# Shaping a nanobody against a Collinsella ferredoxin-type protein

Our target is a 4Fe-4S ferredoxin-type domain-containing protein from Collinsella. The site is made mostly of loops, together with a short stretch of helix and the edge of a strand.

The target sequence: MAKSIQHNVAYVACGSGCASAGGDARCSEGCIGCGACVTACPHGAIALVDGVARVDRSKCTGCGLCGMACPQRVIAFVPGYQNILVRCNNTDKGAIARKICDTSCIGCGMCAKKCPAGAIRIEDNCAHIDGADCLSCGMCAVVCPHGAIHDRTGIAAGV

The starting nanobody: QVQLVESGGGLVQAGGSLRLSCAASGSISSFSTMGWYRQAPGKQREVVATSNNMGFIYYADSVKGRFTISRDNDKNTVDLQMNNLKPEDTADYYCRAYKGYFLPGRKKYWGQGTQVTVSS

Computed backbone of the complex, before any changes:
Amino acid sequence: MAKSIQHNVAYVACGSGCASAGGDARCSEGCIGCGACVTACPHGAIALVDGVARVDRSKCTGCGLCGMACPQRVIAFVPGYQNILVRCNNTDKGAIARKICDTSCIGCGMCAKKCPAGAIRIEDNCAHIDGADCLSCGMCAVVCPHGAIHDRTGIAAGV
Amino acid sequence: QVQLVESGGGLVQAGGSLRLSCAASGSISSFSTMGWYRQAPGKQREVVATSNNMGFIYYADSVKGRFTISRDNDKNTVDLQMNNLKPEDTADYYCRAYKGYFLPGRKKYWGQGTQVTVSS
């Protein structure tokens, strides 16, 4: 069995990025693809993937330099055992969030209602998972109508 | 309650300069990051410049070399010096502040905005 990561790790709380080249409405709250976090990371743990920064947690030490460098303040720190990640930090009301980004959290609360552990709260119109309470079942990722929740394991994709 | 108040906007001819200031309720040192965003007519709000209390500064590519963000401890403001202004810099300019560096726990706040118009 693989050992769980024993320290906090970073992830980027944005799914699609604001730097999309399509000319459509762009989220002001997300990753802008600037690469400041890539440059700041001394361990090579961060790369831009389709214009969004992504963290390889196997290389992340939890040092925090990426979050300090991020101009949009979209870096989150979670326990290394937390596999279910909310990839959005937008606080707009749902009608606005829906128009801005196809993968945004809209604050609907479906994930919280379906969470068997009660680990999810909606704060400022955005979902927050308490990693200490989360059972890693992935139900929230399945029921999210906008795909804002990422299940790193993919195991619960059929739940 | 956090309050951010912008000042310094106005009308200026292309090639001119303006200095924007953002005052916060309480000390500017209480924020991890302060910055400036702008929203042009018909566009989404975009980041212009940020300055954190650890020395990290960010500028959008469109303003590098023309705009300078700074902290003014005597006035307790975060300022944006805008030089060599262009018509495409016309926008509402908003102060933004953050408490905390990381989610969860990080909070974010907007000011009311100040209008900058750059005439050709």

None of these binders has been made or assayed, so every structure and binding effect is a prediction. Numbering runs sequentially along each chain and follows no antibody scheme.

At the start, the binder's CDR3 lies around target Gln72 and Arg73 and pairs with the strand from Ile75 to Phe77, while CDR2 covers target Ala69 and Pro71. We compare each variant with its parent, the best design up to that point.

## Y101L and F102I

We begin by swapping two CDR3 rings for branched aliphatic side chains. Binder Tyr101 rests against target Met68 and Arg73, and Phe102 against target Gly64, Gly67 and Phe77.

Computed binding drops sharply, and the variant cannot be placed reliably on the target. Hydrophobic character alone seems insufficient, though either substitution could be responsible.

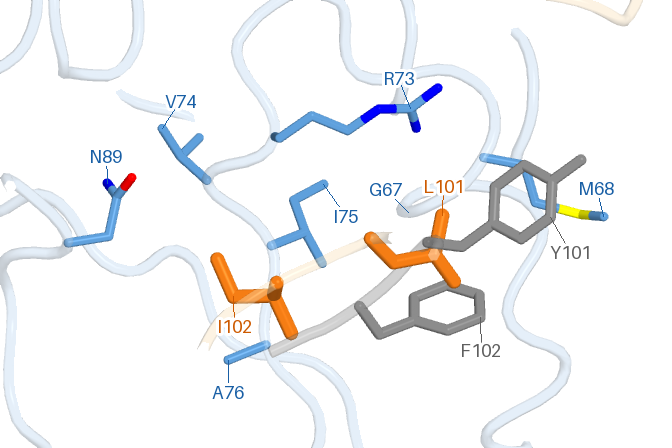
Y101L and F102I near target Gly67, Met68 and Arg73, with old side chains in gray, new ones in orange and target residues in blue. Here and below, any dashes link polar atoms that lie close in one sampled model; the text goes by what most predictions agree on, which may be fewer bonds.

## T33S

In CDR1, Thr33 hydrogen-bonds to target Arg73. Serine has the same hydroxyl without the methyl group.

Predicted affinity is essentially unchanged, and we keep the parent. Ser33 makes the same bond, which suggests that the methyl adds little. Elsewhere, binder Gln44 leaves target Ala25, and binder Tyr98 loses its bond to the target's Gln72 backbone.

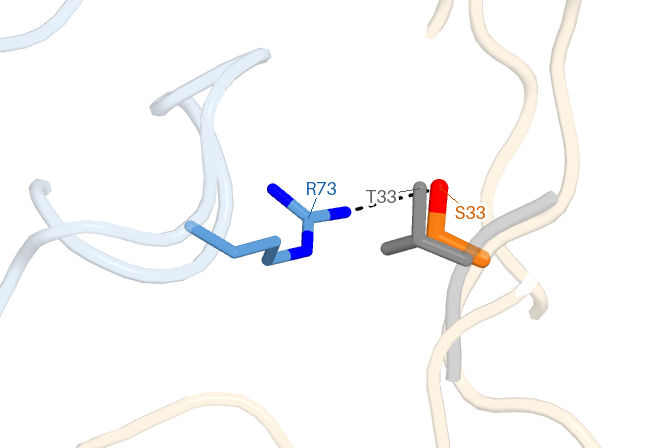
T33S beside target Arg73.

## L103Y

Binder Leu103 forms backbone hydrogen bonds with target Ile75 and Phe77 and lies against Ala76 and Asn89. Here it becomes tyrosine.

This is expected to reduce affinity. Tyr103 reaches target Ala13 and hydrogen-bonds to His128 and the Cys88 backbone, but the backbone bond to Phe77 is gone. The larger side chain may gain its contacts at the expense of strand pairing.

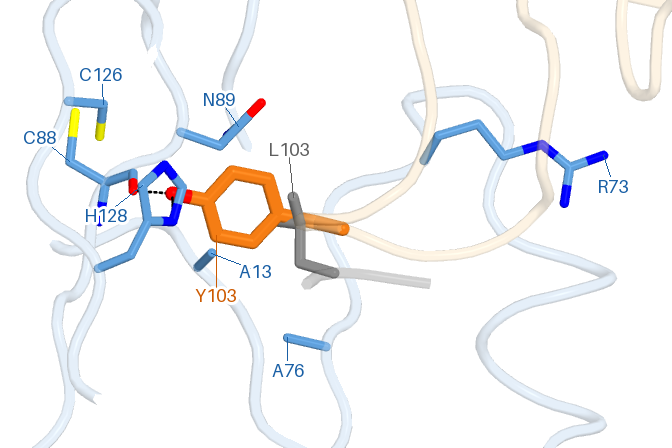
L103Y among target Ala13, Ala76, Cys88, Asn89 and His128.

## Y98H

Now consider CDR3's Tyr98, which lies across target Gln72 and Arg73 and hydrogen-bonds to the Gln72 backbone. Histidine offers a smaller, more polar ring.

The substitution is expected to hurt badly. No dependable complex emerges, so we can only infer that imidazole is a poor replacement for tyrosine's broader face.

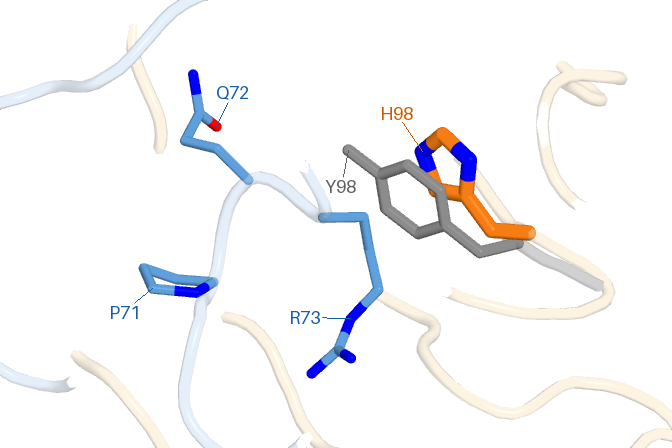
Y98H laid onto the parent's pose, beside target Pro71, Gln72 and Arg73.

## Y98Q

Glutamine replaces the same tyrosine, bringing a flexible amide to target Gln72 and Arg73.

Computed binding goes far down, and the binder's position becomes uncertain. Glutamine can both donate and accept hydrogen bonds, but that apparently cannot make up for the ring.

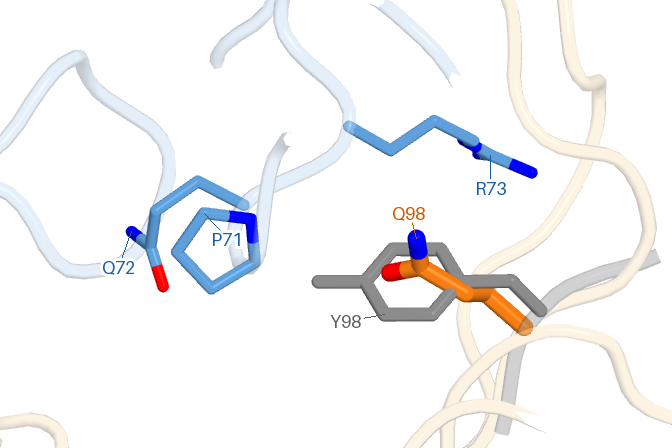
Y98Q with target Pro71, Gln72 and Arg73.

## L103R

Back at the strand edge, binder Leu103, which touches target Ala76 and Asn89, becomes arginine.

A large loss of affinity is expected, with no trustworthy arrangement to inspect. A long, charged side chain may be hard to accommodate where the two backbones come together.

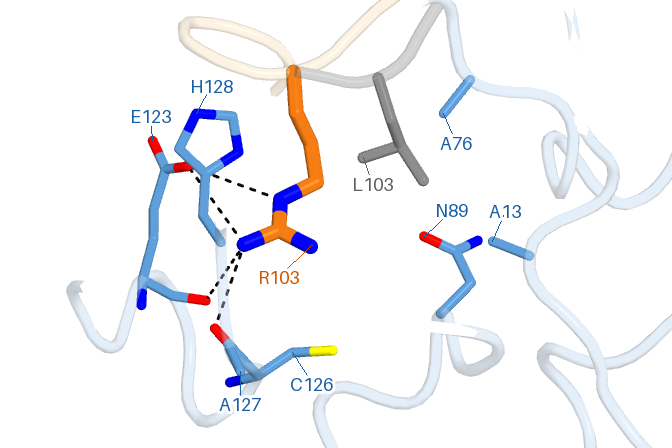
L103R near target Ala13, Ala76, Asn89 and Glu123.

## T50V and P104L

Binder Thr50 sits against target Pro71, and valine exchanges its hydroxyl for a methyl. In CDR3, Pro104, which only grazes target Phe77, becomes leucine.

Together they are expected to reduce affinity greatly, and the binding geometry is unresolved. Proline may hold the loop in shape despite touching so little, but we cannot separate its loss from that of the hydroxyl.

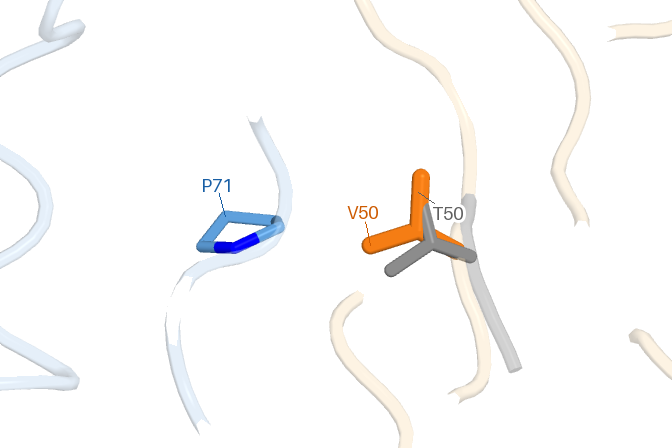
T50V overlaid on the parent's pose, next to target Pro71.

## Y58N and F102L

In CDR2, Tyr58 covers target Ile32, Cys34 and Pro71. It becomes asparagine, while binder Phe102, against target Gly64, Gly67 and Phe77, becomes leucine.

Computed binding falls steeply, leaving no convincing placement. Asparagine may be a poor partner for that nonpolar patch, although the leucine could also be at fault.

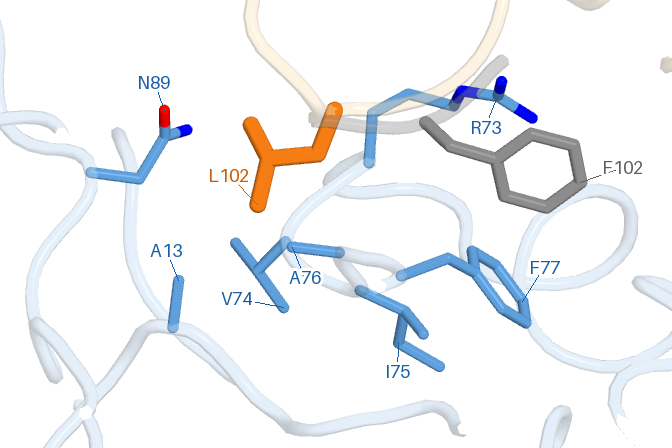
F102L near target Ile75, Ala76 and Phe77.

## F56Y and F102Y

Each of these substitutions adds a hydroxyl to a binder ring. Phe56 touches target Ala69, and Phe102 meets target Gly64, Gly67 and Phe77.

The pair is expected to hurt. Tyr56 shifts to target Pro71, and Tyr102 keeps its neighbors while bonding to the Gly64 backbone. Among other rearrangements, binder Lys108 loses its bond to the target's Asn89 backbone. Such shifts may outweigh the added hydrogen bonding.

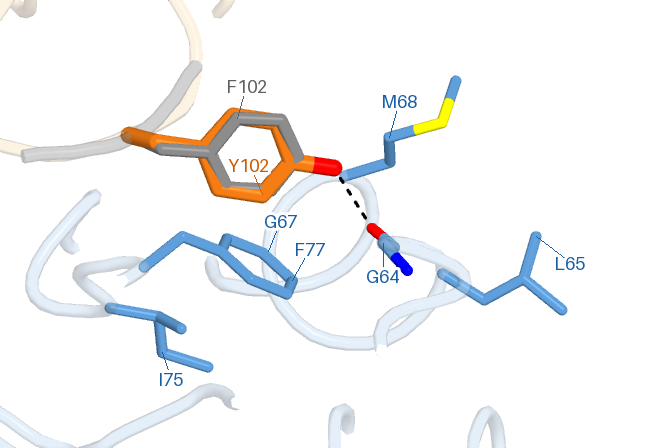
F102Y beside target Gly64, Gly67 and Phe77.

## Y58H and F102T

Histidine now replaces binder Tyr58 over target Ile32, Cys34 and Pro71. Threonine replaces binder Phe102 beside target Gly64, Gly67 and Phe77.

Computed binding goes up, and both substitutions are carried forward. His58 keeps target Ile32 and Pro71 but gives up Cys34. Thr102 keeps target Gly67 and Phe77 and trades Gly64 for Ile75. A compact side chain may fit better between helix and strand, though this variant cannot tell us which substitution earns the gain.

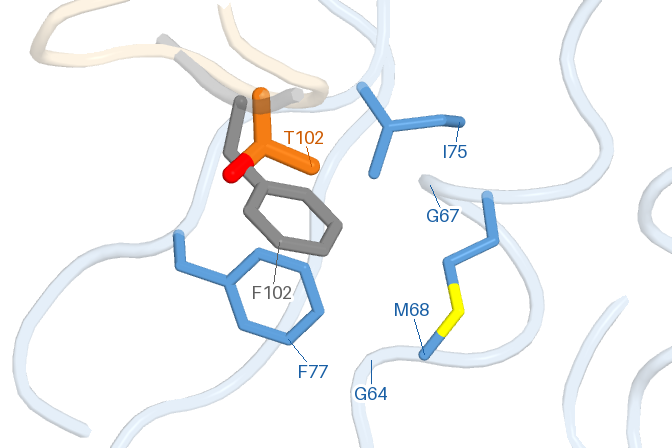
F102T among target Gly67, Ile75 and Phe77.

## Y98F

Binder Tyr98 still contacts target Gln72 and Arg73 and bonds to the Gln72 backbone. Phenylalanine removes just its hydroxyl.

This is expected to enhance affinity, and the variant becomes the parent. The hydrogen bond disappears, the ring keeps both neighbors, and framework Tyr37 regains its packing against target Gln72, lost in the previous step. The ring seems to be what matters. A partly buried hydroxyl must shed water, and its bond may not repay that cost.

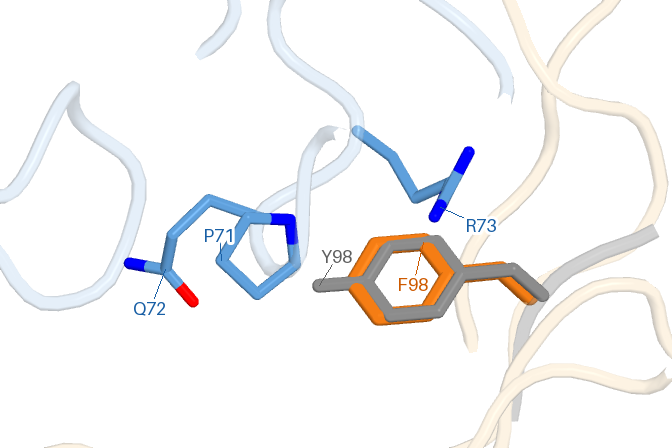
Y98F against target Pro71, Gln72 and Arg73.

## F98E and R106D

Next, two acids go in near target Arg73. Binder Phe98 rests on that residue and Gln72. Binder Arg106 lies along Arg73 and hydrogen-bonds to its backbone and to target Asn89.

The combination is expected to reduce affinity severely, and no clear docking remains. Any charge attraction presumably fails to replace the packing and hydrogen bonds of the old side chains.

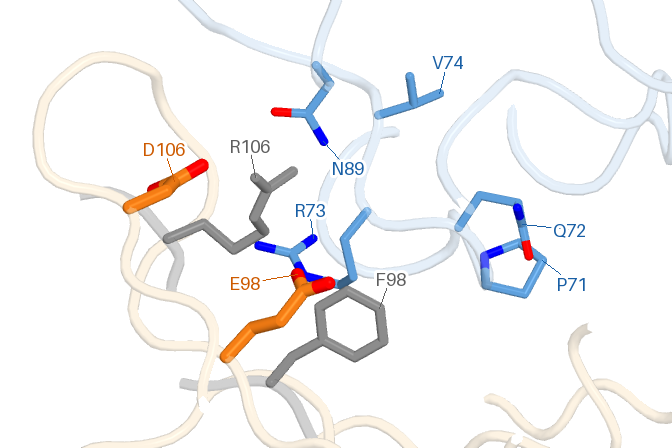
F98E and R106D around target Gln72, Arg73 and Asn89.

## H58Y and R106K

Binder His58, on target Ile32 and Pro71, returns to tyrosine. Binder Arg106, which links the target's Arg73 backbone with Asn89, becomes lysine.

Computed binding goes down a long way. Tyr58 recovers target Cys34, but Lys106 merely brushes Arg73 and makes none of arginine's hydrogen bonds. Binder Thr33 also loses its bond to Arg73. This suggests that the guanidinium group matters beyond its charge, although the reversion at 58 may contribute.

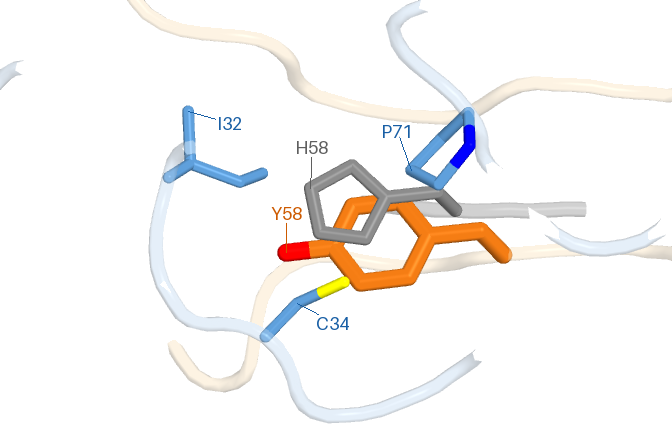
H58Y over target Ile32, Cys34 and Pro71.

## F56Y and R106E

Binder Phe56, against target Ala69, gains a hydroxyl. Glutamate replaces binder Arg106, the partner of target Arg73 and Asn89.

These changes are expected to hurt greatly. Tyr56 adds contact with target Met68, and Glu106 even forms a salt bridge with Arg73. Yet arginine's hydrogen bonds vanish, binder Thr33 releases Arg73, and binder Tyr101 no longer packs against Met68 or Arg73. The salt bridge appears too little to offset the disturbance around it.

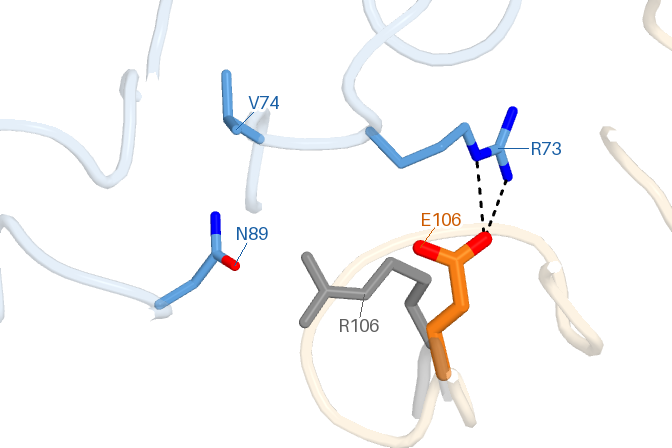
R106E with target Arg73, Val74 and Asn89.

## F98L and T102R

Leucine takes the place of binder Phe98 on target Gln72 and Arg73. Arginine replaces binder Thr102 among target Gly67, Ile75 and Phe77.

Computed binding is much weaker, and the contacts cannot be read with confidence. Leucine lacks a flat face and arginine may crowd a small space, so either could explain the loss.

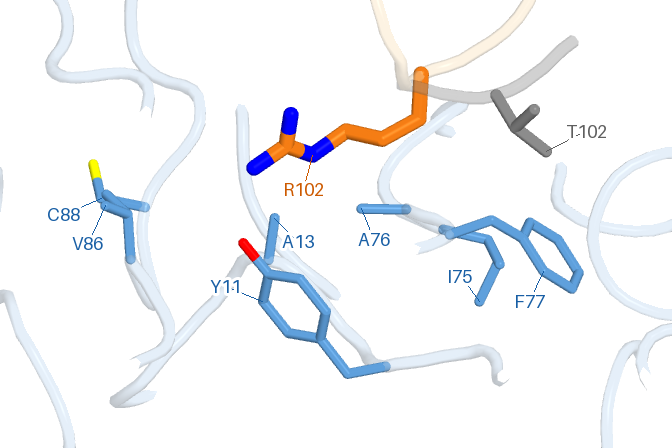
T102R superimposed on the parent's pose, near target Ile75, Ala76 and Phe77.

## F98S

Here binder Phe98 alone changes, leaving a small serine where the ring meets target Gln72 and Arg73.

Affinity is expected to fall substantially, and the variant finds no well-defined position. Serine is probably too short and polar to cover this surface.

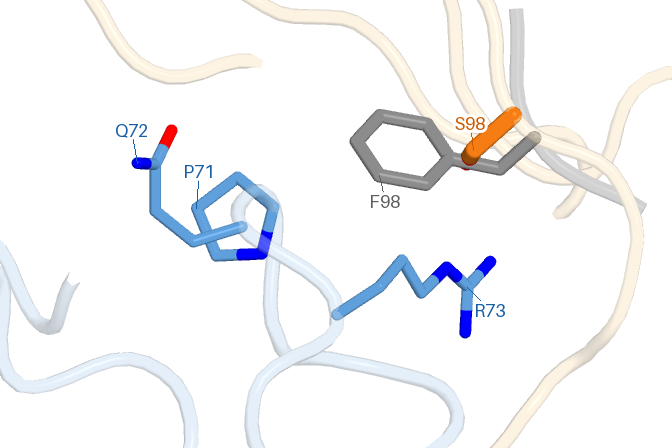
F98S beside target Pro71, Gln72 and Arg73.

## R96M and Y101R

Binder Arg96, which forms a salt bridge with target Glu29, becomes methionine. Binder Tyr101, now touching target Gly67, Met68 and Arg73, becomes arginine.

The pair is expected to hurt severely, and we have no reliable structure to consult. Methionine cannot keep the salt bridge, and the new arginine may be repelled by target Arg73.

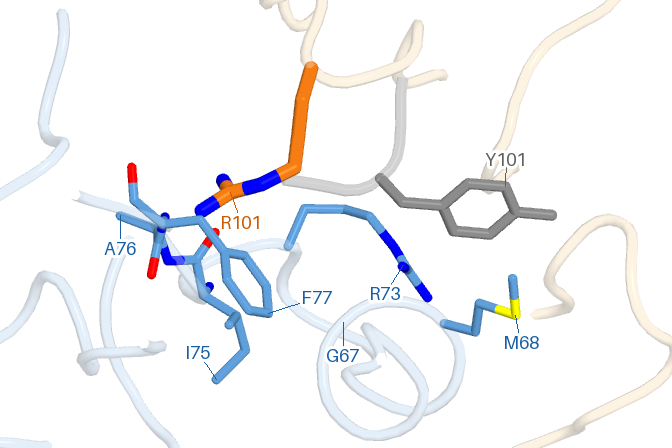
Y101R placed on the parent's pose, near target Gly67, Met68 and Arg73.

## T102M

Binder Thr102, tucked against target Gly67, Ile75 and Phe77, becomes the longer, more flexible methionine.

Computed binding goes down. Met102 touches the same residues, and the only lost contact is between framework Gln44 and target Ile100. The contacts do not readily explain this result.

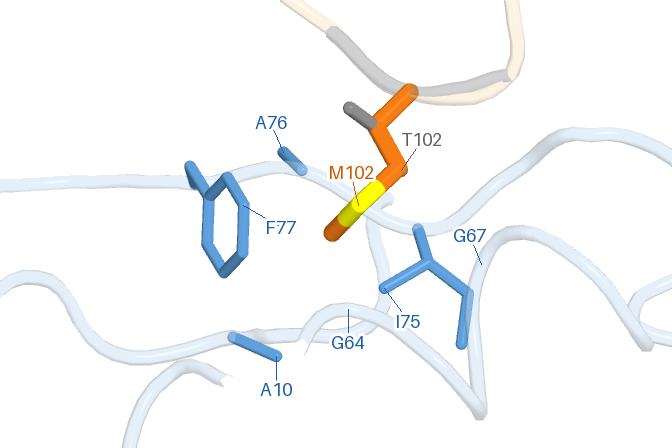
T102M among target Gly67, Ile75 and Phe77.

## The design with Y58H, Y98F and F102T

The best design overall carries these three substitutions. Its computed binding is far better than that of the starting nanobody, and its interface is predicted with moderate confidence.

Its sequence: QVQLVESGGGLVQAGGSLRLSCAASGSISSFSTMGWYRQAPGKQREVVATSNNMGFIHYADSVKGRFTISRDNDKNTVDLQMNNLKPEDTADYYCRAFKGYTLPGRKKYWGQGTQVTVSS

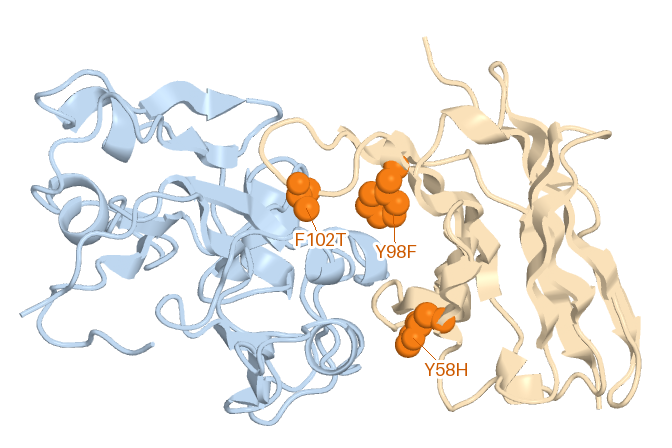
The whole final complex, with the target in pale blue, the binder in pale orange and the side chains from Y58H, Y98F and F102T as orange spheres.

So what does this target want? The predictions favor a binder that surrounds target Gln72 and Arg73. Binder position 98 does best with a six-membered aromatic ring, phenylalanine ahead of tyrosine, while histidine, glutamine and serine each do poorly. At 33, either threonine or serine supplies the hydrogen bond. Binder Tyr101 and Arg106 look worth keeping, as do Thr50, Phe56, Arg96 and Pro104, though all of these change only in pairs.

Along the target's strand, the predictions favor leucine at binder position 103, with its backbone pairing intact, and compact threonine over methionine at 102. Histidine at 58, over target Ile32 and Pro71, is favored in company with that threonine.

They argue against tyrosine or arginine at 103, and against variants that trade Arg106 for lysine or an acid. Above all, they favor preserving the existing packing and backbone bonds over adding a hydrogen bond or salt bridge that disturbs them.